The binder, an antibody Fv, covered a patch of strands, acidic loops and a helix edge on a plasmid stabilization protein from Anaerolineae. Every structure and outcome here was predicted by a model, and none was checked in the lab.

Target sequence: MGYYNIEVDKEVCKDIRRLPGSIRQRVWKAIRSLENNITPHNSKELDTEKAGIQLDADSKLYRIRIGVWRIIYFVEEDYQQVSVLGVRKRPPYQYDDLKKLFDRIQ

Starting Fv: VH: EVQLVESGGGLVQPGGSLRLSCAASGFTISNRSLSWVRQAPGKGLEWVSLISFFSKTFYADSVKGRFIISRDNSKNTLYLQMNSLRAEDTAVYYCARLGLMKPNAVWGQGTTVTVSS VL: DIQLTQSPSFLSASVGDRVTITCRASQGGNPILAWYQQKPGKAPKLLIYGTSSLASGVPSRFSGSGSGTEFKLTISSLQPEDFATYYCQQLSRNGGATFGQGTRLEIK

Computed backbone of the complex, before any changes:
Amino acid sequence: MGYYNIEVDKEVCKDIRRLPGSIRQRVWKAIRSLENNITPHNSKELDTEKAGIQLDADSKLYRIRIGVWRIIYFVEEDYQQVSVLGVRKRPPYQYDDLKKLFDRIQ
Amino acid sequence: EVQLVESGGGLVQPGGSLRLSCAASGFTISNRSLSWVRQAPGKGLEWVSLISFFSKTFYADSVKGRFIISRDNSKNTLYLQMNSLRAEDTAVYYCARLGLMKPNAVWGQGTTVTVSS
Amino acid sequence: DIQLTQSPSFLSASVGDRVTITCRASQGGNPILAWYQQKPGKAPKLLIYGTSSLASGVPSRFSGSGSGTEFKLTISSLQPEDFATYYCQQLSRNGGATFGQGTRLEIK
């Protein structure tokens, strides 16, 4: 019910451009669709406590799955904002990688 | 527990500059979008500026090119650098965590800027 | 950008009255709106979030409703402490926020 503004970091835009052509198109389509649905059926909330990431109660970290690729995104539910943090191959990300990814943005 | 405290307001002549500060406690400013909102005497609330999670900055047309929002994450502090001040900039300035979908909105008590000859 | 227009801008009413304040958005599509109460010399206080949900500690005589481009704040039976200025707020798609021009509610 509502809509979200979507922001994609410059480095993430570069990473997406390096994806194979058909995957790149699917990734952008999935990112745009977050405007209307921040938890599509292929989404999963990430465990920020295990990653050592401390968030406000109204903010959450998610990933969506596209083939072997994962889109990592941060949601400020209270402010209707989505921030796309990165694109990763499964299973290369670990809790340390999630923390580094989150901290890089700061 | 969650607080925003503004400082740096004062009397300044037209064309002058001021820097406002907003110290946050009870939450981490780098993990969310934050705004400045102002209110001229006897007038309504006017959104001024926002800094996003990615540190992208947004401004009301009335202040573009003159005001600069920034933050220092190590001090958990938001700033508003105000340059080329005009009489119409006279207002109480609030920093705010604006939320519409949750009951977590937070406003400071405001700091007063008066731009007068 | 979205613009919010409140009506009425001024309202004079008596304790016990039912009051409705309307907020109209220049564009539809955002179903979420907040209402704030502000008393002289104080920061705004959140009353309603998510269009219709009461913030913590807000009396049940306050209610919010609306969809599309029209939203309402209703106070079912005015109390002396309700005389204040009321603002609606939405977020714009350009990352900013928009407030209505305000409704001053005064005692008759």
């Amino acid at each position: 019910m509502g809509y979200y503004n979507i922001e994609v970091d410059k480095e993430v835009c570069k990473d997406i451009r390096r994806l194979p052509g058909s995957i790149r198109q699917r990734v952008w389509k999935a990112i745009r669709s977050l405007e209307n649905n921040i938890t599509p059926h292929n989404s999963k909330e990430l465990d920020t406590e295990k990653a050592g990431i401390q968030l406000d109660a109204d903010s959450k970290l998610y990933r969506i799955r596209i083939g072997v690729w994962r889109i990592i995104y941060f949601v400020e539910e209270d402010y209707q904002q989505v921030s796309v943090l990165g694109v990763r191959k499964r299973p290369p990300y670990q809790y340390d990688d999630l923390k580094k990814l989150f901290d890089r943005i700061q | 527990e969650v607080q925003l405290v503004e400082s740096g307001g004062g009397l300044v002549q037209p064309g002058g500059s001021l820097r406002l500060s907003c110290a946050a406690s009870g939450f981490t400013i780098s993990n969310r979008s934050l705004s400045w909102v102002r209110q001229a005497p006897g007038k309504g609330l006017e959104w001024v500026s926002l800094i996003s999670f990615f540190s992208k900055t947004f401004y009301a047309d009335s202040v573009k090119g003159r005001f600069i929002i920034s933050r220092d994450n190590s001090k958990n502090t938001l700033y508003l650098q105000m340059n080329s001040l005009r009489a119409e900039d006279t207002a109480v300035y609030y920093c705010a965590r604006l939320g519409l979908m949750k009951p977590n909105a937070v406003w400071g008590q405001g700091t007063t800027v008066t731009v007068s000859s | 950008d979205i613009q919010l227009t409140q009506s009425p801008s001024f309202l004079s009413a008596s304790v016990g009255d039912r009051v409705t304040i309307t907020c109209r958005a220049s564009q539809g599509g955002n179903p979420i709106l907040a209402w704030y109460q502000q008393k002289p010399g104080k920061a705004p206080k959140l009353l309603i979030y998510g269009t219709s949900s009461l913030a913590s500690g807000v009396p049940s005589r306050f209610s919010g409703s609306g969809s599309g481009t029209e939203f309402k704040l209703t106070i079912s039976s005015l109390q002396p402490e309700d005389f204040a200025t009321y603002y609606c707020q939405q977020l714009s798609r350009n990352g900013g926020a928009t407030f209505g021009q305000g409704t001053r509610l005064e005692i008759k």

Binder residues are labelled HC (heavy chain) or LC (light chain) and numbered sequentially along each chain; unlabelled residues are the target's. Each design was built on the template, meaning the best design up to that point.

The first design carried LC P31Y in CDR-L1, where proline rested against M1 and G2. It ranked level with the template for predicted binding and was not kept. The tyrosine only grazed M1, so contact with the target's N-terminus probably contributed little.

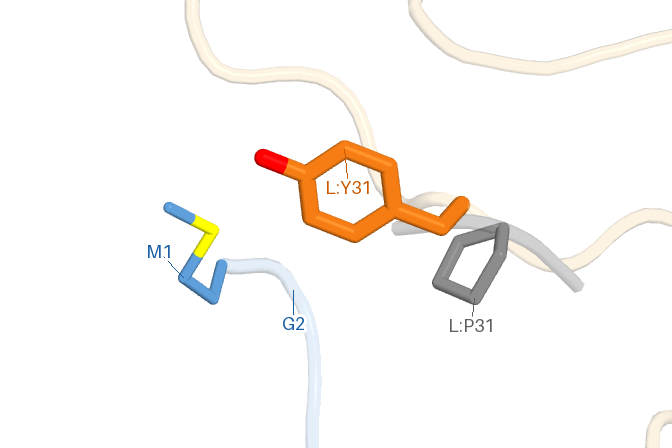
LC P31Y beside M1 and G2, with the old side chain gray, the new one orange and target residues blue. These views use one predicted model apiece and draw its polar contacts as dashes; only those that persist from model to model count as bonds in the text.

Next came HC N104Y with LC R93I. The CDR-H3 asparagine had hydrogen-bonded to D58 and D78, while the CDR-L3 arginine lay against Y3 and formed a salt bridge with E35. The pair left a far weaker predicted binder. The model could not place it reliably, so neither new contacts nor individual blame could be assigned.

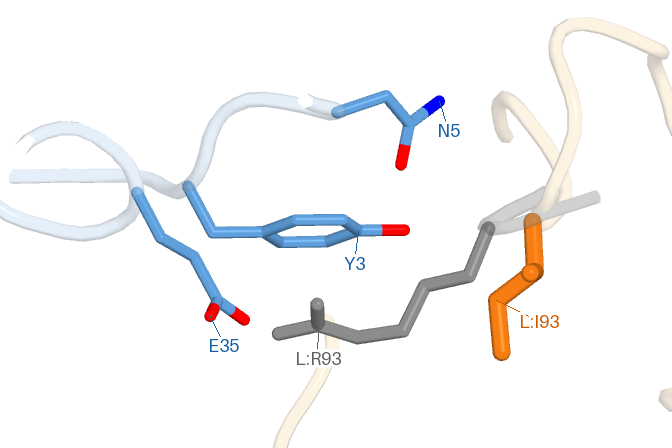
LC R93I near Y3, N5 and E35, with the variant overlaid on the template's pose.

HC F53I altered a CDR-H2 ring that sat against F74, S83, L85, F102 and I105. With it in place, the binder appeared to match the template in the model, and the template stayed. Isoleucine reached only F74 and E76, but HC F54 picked up F74, perhaps compensating.

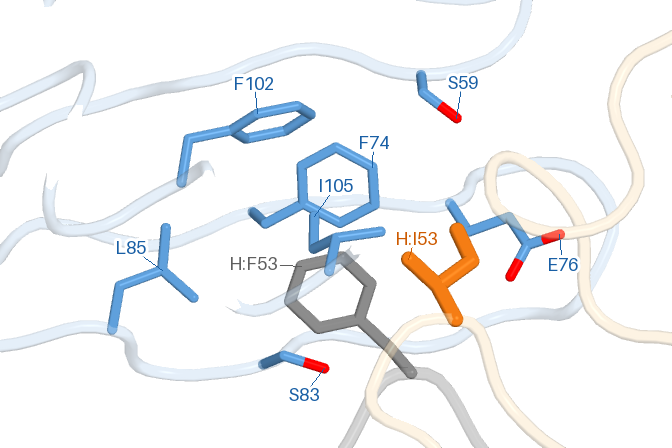
HC F53I among F74, E76, L85, F102 and I105.

LC N30D added a charge where a CDR-L1 asparagine leaned on Y3. The complex was expected to be about as stable as before, and the substitution was set aside. Aspartate merely brushed Y3 and Q80, again suggesting a forgiving edge.

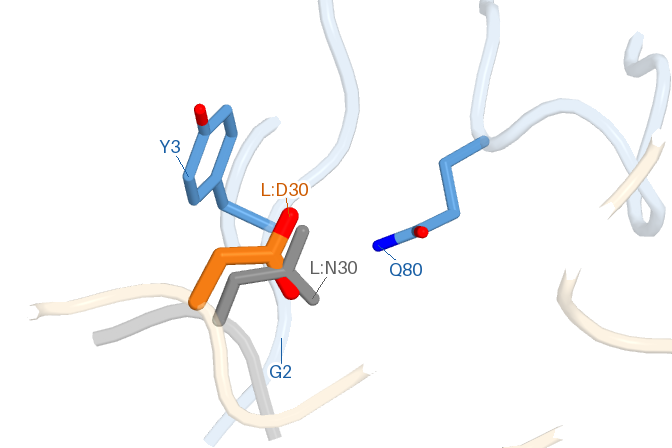
LC N30D near G2, Y3 and Q80.

Another design paired HC R97H in CDR-H3, where arginine hardly reached D56, with LC L91V in CDR-L3, where leucine touched Y79 and Q80. The predicted binding call was unchanged, as was the template. Valine kept both contacts, and histidine met Y79 and hydrogen-bonded to D78. HC R32 lost its D78 salt bridge, so gains and losses may have cancelled.

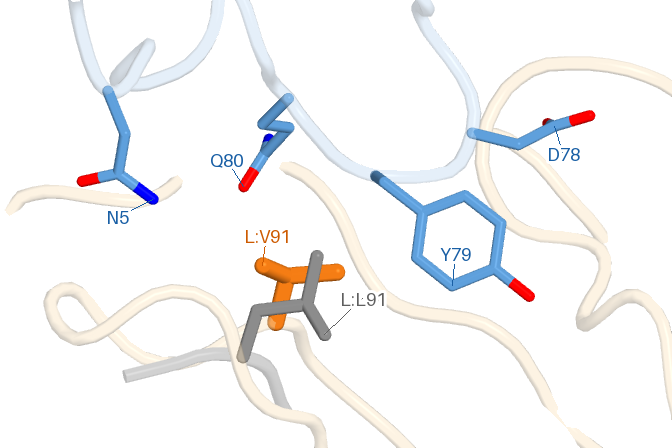
LC L91V beside D78, Y79 and Q80.

LC G96A added a methyl group to a CDR-L3 glycine that skimmed Y79. The model gave reason to expect stronger binding, and this became the template. Alanine made no lasting target contact, but backbone hydrogen bonds appeared from HC L98 to Y79 and from LC R93 to Q81. Since alanine restricts the backbone more than glycine, it may have helped by steadying the loop.

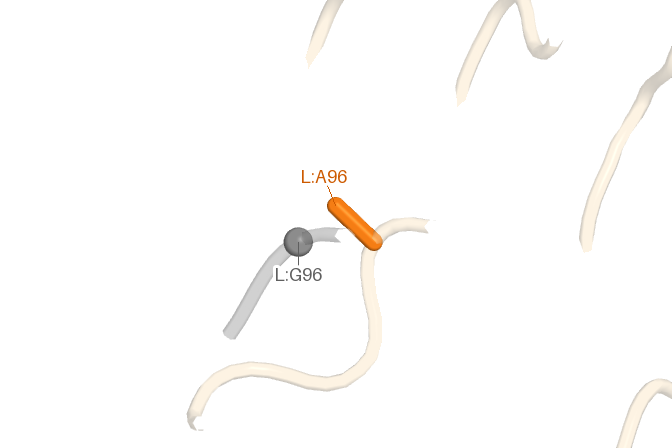
LC G96A, with no target residue close enough to draw.

HC S33R and HC L100Y followed. The CDR-H1 serine had hydrogen-bonded to E76 through both side chain and backbone and touched Y79; the CDR-H3 leucine shared a backbone hydrogen bond with D78. Against the template, the variant ranked lower for predicted binding. The new arginine bridged to E76 and the tyrosine bonded to Q80, but HC R32 lost its salt bridges to E76 and D78. The larger side chains may have disrupted more than they added.

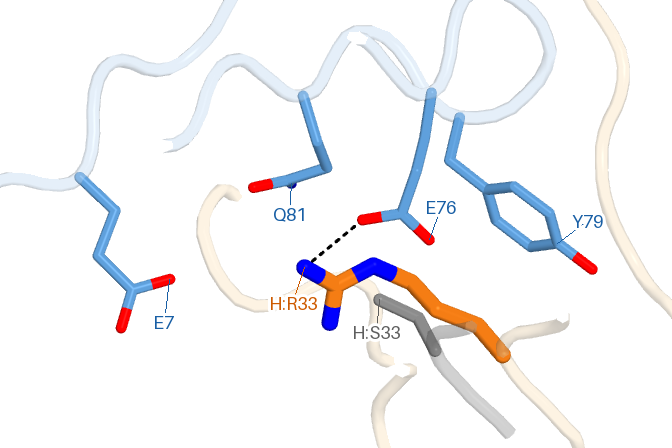
HC S33R near E76, Y79 and Q81.

HC R32E reversed a CDR-H1 charge that paired with D56, E76 and D78, and came with HC S52T in CDR-H2, where serine lightly touched E7. Together they left a much weaker binder in the prediction. Glutamate sat close to the like-charged D56, while threonine only grazed E76 and Q81. Trading salt bridges for repulsion was the likeliest cause, though it was not tested alone.

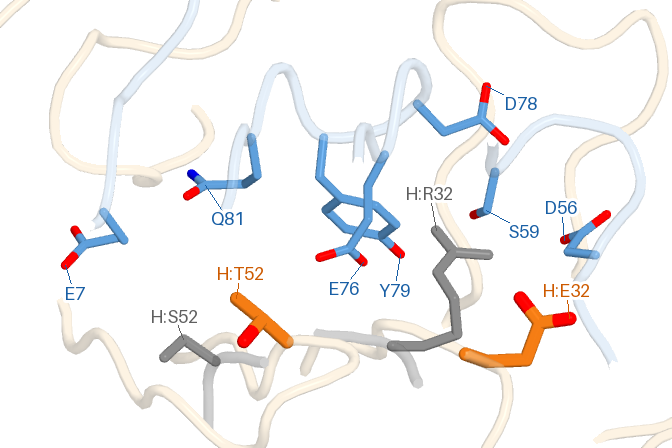
HC R32E and HC S52T near E7, D56, E76, D78 and Q81.

HC S33N replaced the serine bonded to E76, alongside LC N94I in CDR-L3, where asparagine brushed N5 and Q81. With both in place, the modelled binder fell far short of the template. HC N33 kept Y79 but lost the E76 hydrogen bonds, and isoleucine scarcely met N5. Both replacements of HC S33 hinted that a small hydroxyl fitted best, although each had a companion substitution.

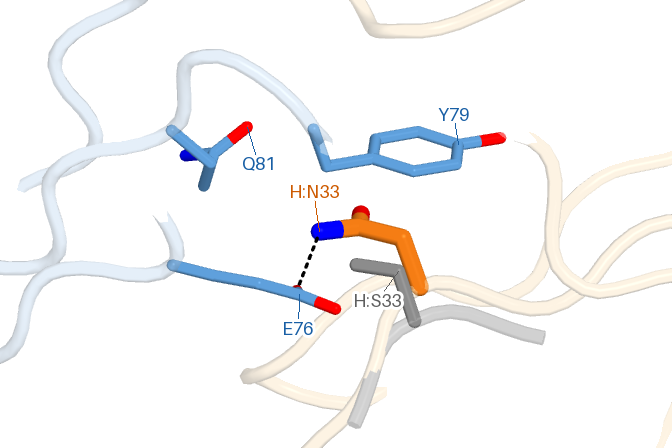
HC S33N near E76, Y79 and Q81.

HC S35G removed a CDR-H1 side chain that only just reached Y79. The complex was expected to be less stable. Glycine made no consistent contact, and the LC R93 bond to Q81 disappeared. Those small changes hardly explained the result; the serine may have supported the structure around Y79.

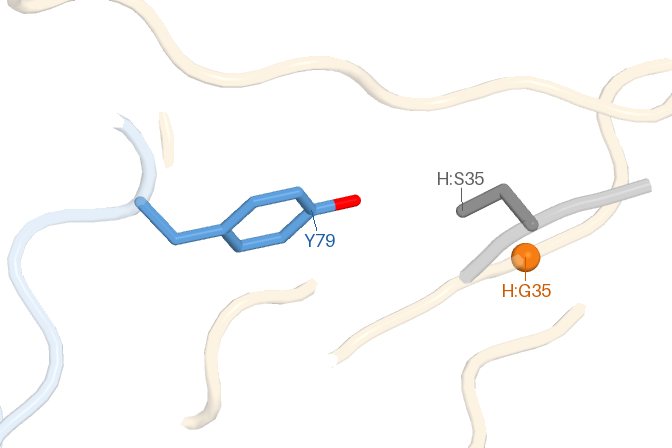
HC S35G beside Y79.

HC L98S was combined with LC N94Q. The CDR-H3 leucine had lain against Y79 and bonded to it through the backbone, while the asparagine had only its faint contacts with N5 and Q81. The call on predicted binding was sharply weakened. The binder shifted on the target, serine touched Y79 without the hydrogen bond, and glutamine found no stable partner. Losing nonpolar bulk beside Y79 plausibly loosened the fit.

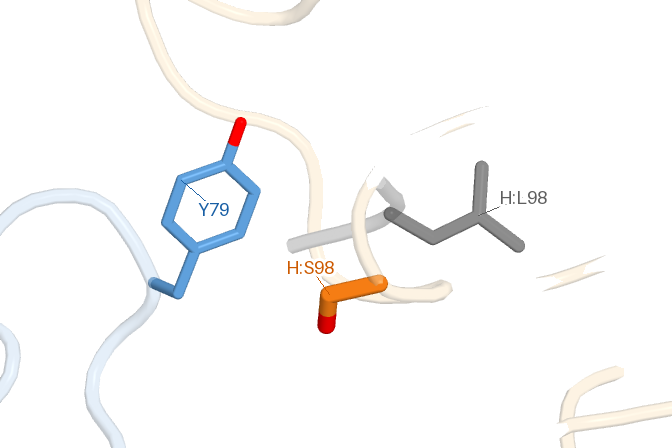
HC L98S beside Y79, with the old binder overlaid on the new pose.

HC N31F changed a CDR-H1 asparagine that hydrogen-bonded to Q106 and the Q54 backbone and touched F102. Binding was expected to be neither stronger nor weaker, so asparagine stayed. The ring settled against L55, F74, F102 and Q106, but HC F53 lost L85, F102 and I105. The two rings seemingly competed for one hydrophobic patch.

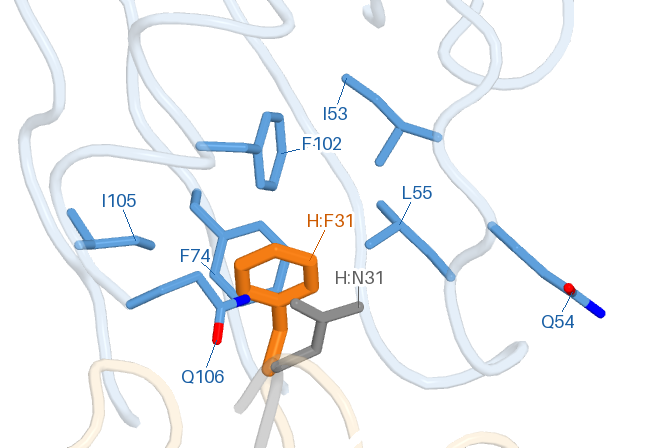
HC N31F among Q54, L55, F74, F102 and Q106.

HC N104D and LC L91D placed acids where asparagine had bonded to D58 and D78 and leucine had rested on Y79. This variant ranked far below the template for predicted binding. HC D104 faced the negative charge of D78, and LC D91 barely reached D78, Y79 and Q80. Repulsion and lost nonpolar contact could both have contributed.

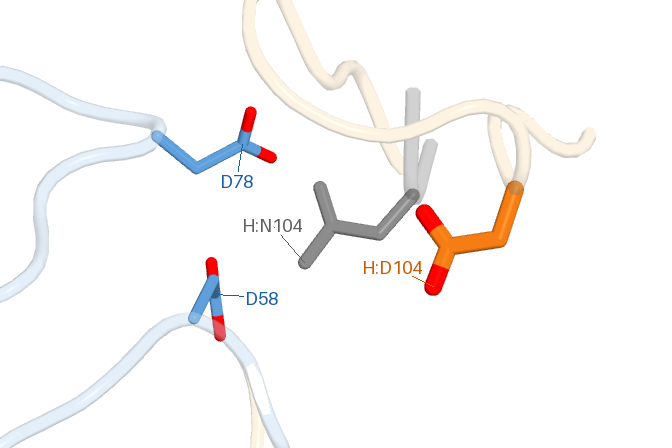
HC N104D near D58 and D78.

LC N94S shortened the asparagine that grazed N5 and Q81. It left an equally good predicted binder and was not adopted. Serine made the same faint contacts, suggesting that asparagine itself was not needed, though this did not clear the bulkier isoleucine or glutamine.

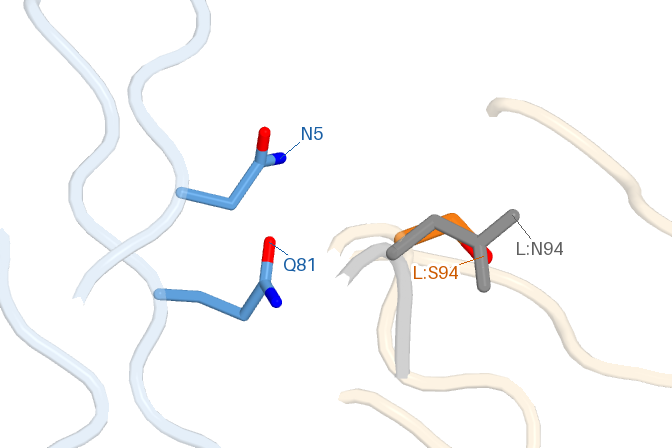
LC N94S near N5 and Q81.

HC F54L came with HC K102S. The CDR-H2 phenylalanine had covered E7, V8, D9, S83, L85 and I105; the CDR-H3 lysine had touched D58, E77 and D78, forming a salt bridge with E77. With both in place, the binder was predicted to outbind the template, and it took over that role. Leucine kept every contact except L85, and serine hydrogen-bonded to D58, while HC N104 let go of D78. The contacts did not explain the gain, and neither substitution could be credited alone.

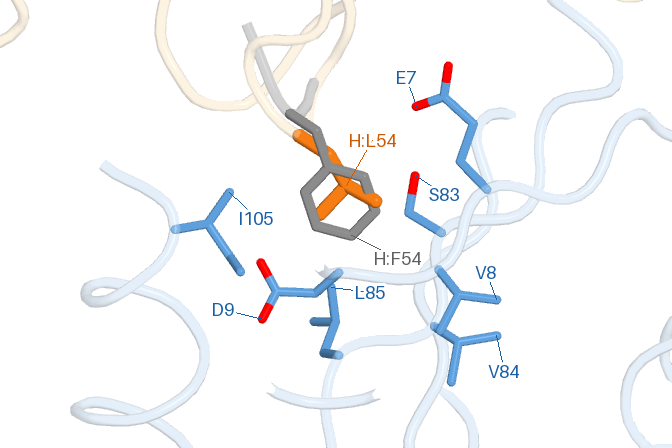
HC F54L among E7, V8, D9, S83, L85 and I105.

LC R93N replaced the arginine that touched Y3, bonded to N5 through the backbone and paired with E35. The modelled complex was about as stable as before, and arginine was retained. Asparagine only brushed N5, so the E35 salt bridge looked dispensable. That cast suspicion on HC N104Y in the earlier pair, although isoleucine and the older template might have behaved differently.

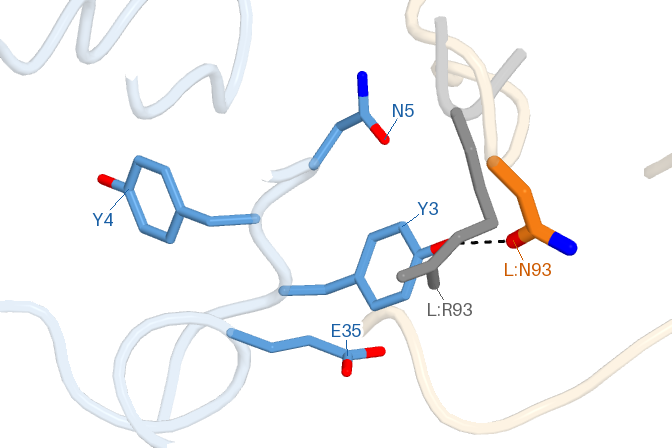
LC R93N near Y3, N5 and E35.

HC M101R changed a CDR-H3 methionine that touched D78 and Q80 and shared a backbone hydrogen bond with D78. The predicted binding call was improved, and the substitution was kept. Arginine formed a salt bridge with E77 and still bonded to D78 through its backbone, while HC R32 switched from D78 to D58. It probably helped by giving E77 the positive partner it had lost with HC K102S.

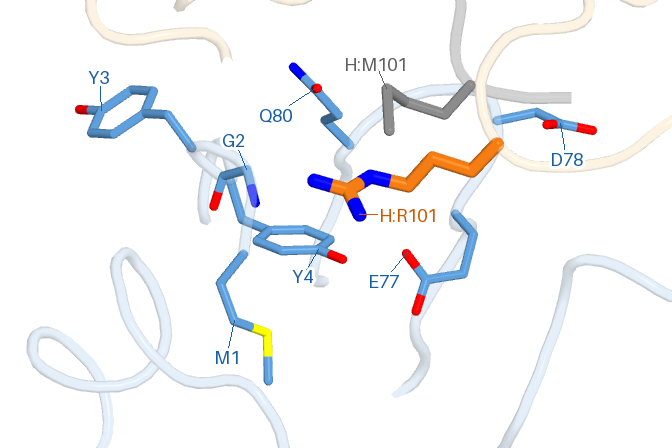
HC M101R near E77, D78 and Q80.

That design was the best overall, carrying LC G96A, HC F54L, HC K102S and HC M101R. It ranked far above the start for predicted binding, with a confidently modelled interface.

Final Fv: VH: EVQLVESGGGLVQPGGSLRLSCAASGFTISNRSLSWVRQAPGKGLEWVSLISFLSKTFYADSVKGRFIISRDNSKNTLYLQMNSLRAEDTAVYYCARLGLRSPNAVWGQGTTVTVSS VL: DIQLTQSPSFLSASVGDRVTITCRASQGGNPILAWYQQKPGKAPKLLIYGTSSLASGVPSRFSGSGSGTEFKLTISSLQPEDFATYYCQQLSRNGAATFGQGTRLEIK

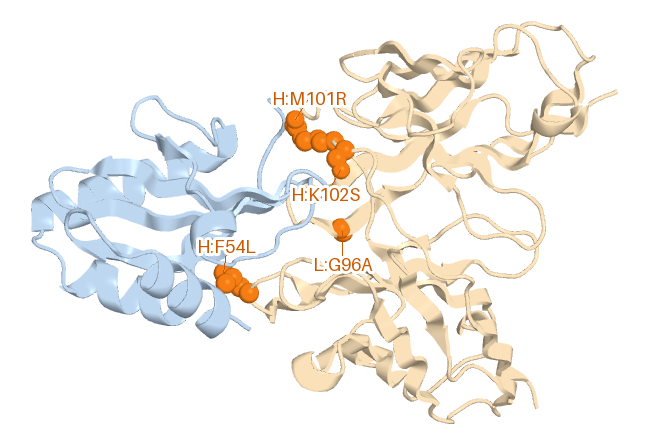
The final complex, with the target pale blue, the binder pale orange and side chains differing from the start as orange spheres.

Overall, the predictions favored a binder built around the E76 to Q80 loop and the neighboring D56 and D58. Arginines at HC 32 and HC 101 met these acids, with serines at HC 33 and HC 102 supplying hydrogen bonds. Y79 was best served by leucine at HC 98, leucine or valine at LC 91 and serine at HC 35, with alanine at LC 96 helping indirectly. HC 53 and HC 54 suited hydrophobic side chains, not necessarily aromatic ones, while LC 30, LC 31 and HC 31 tolerated the changes tried.

The predictions argued against glycine at HC 35 and, on evidence from paired substitutions only, against acids at HC 32, HC 104 or LC 91, tyrosine at HC 104, larger residues at HC 33 and a small polar residue at HC 98.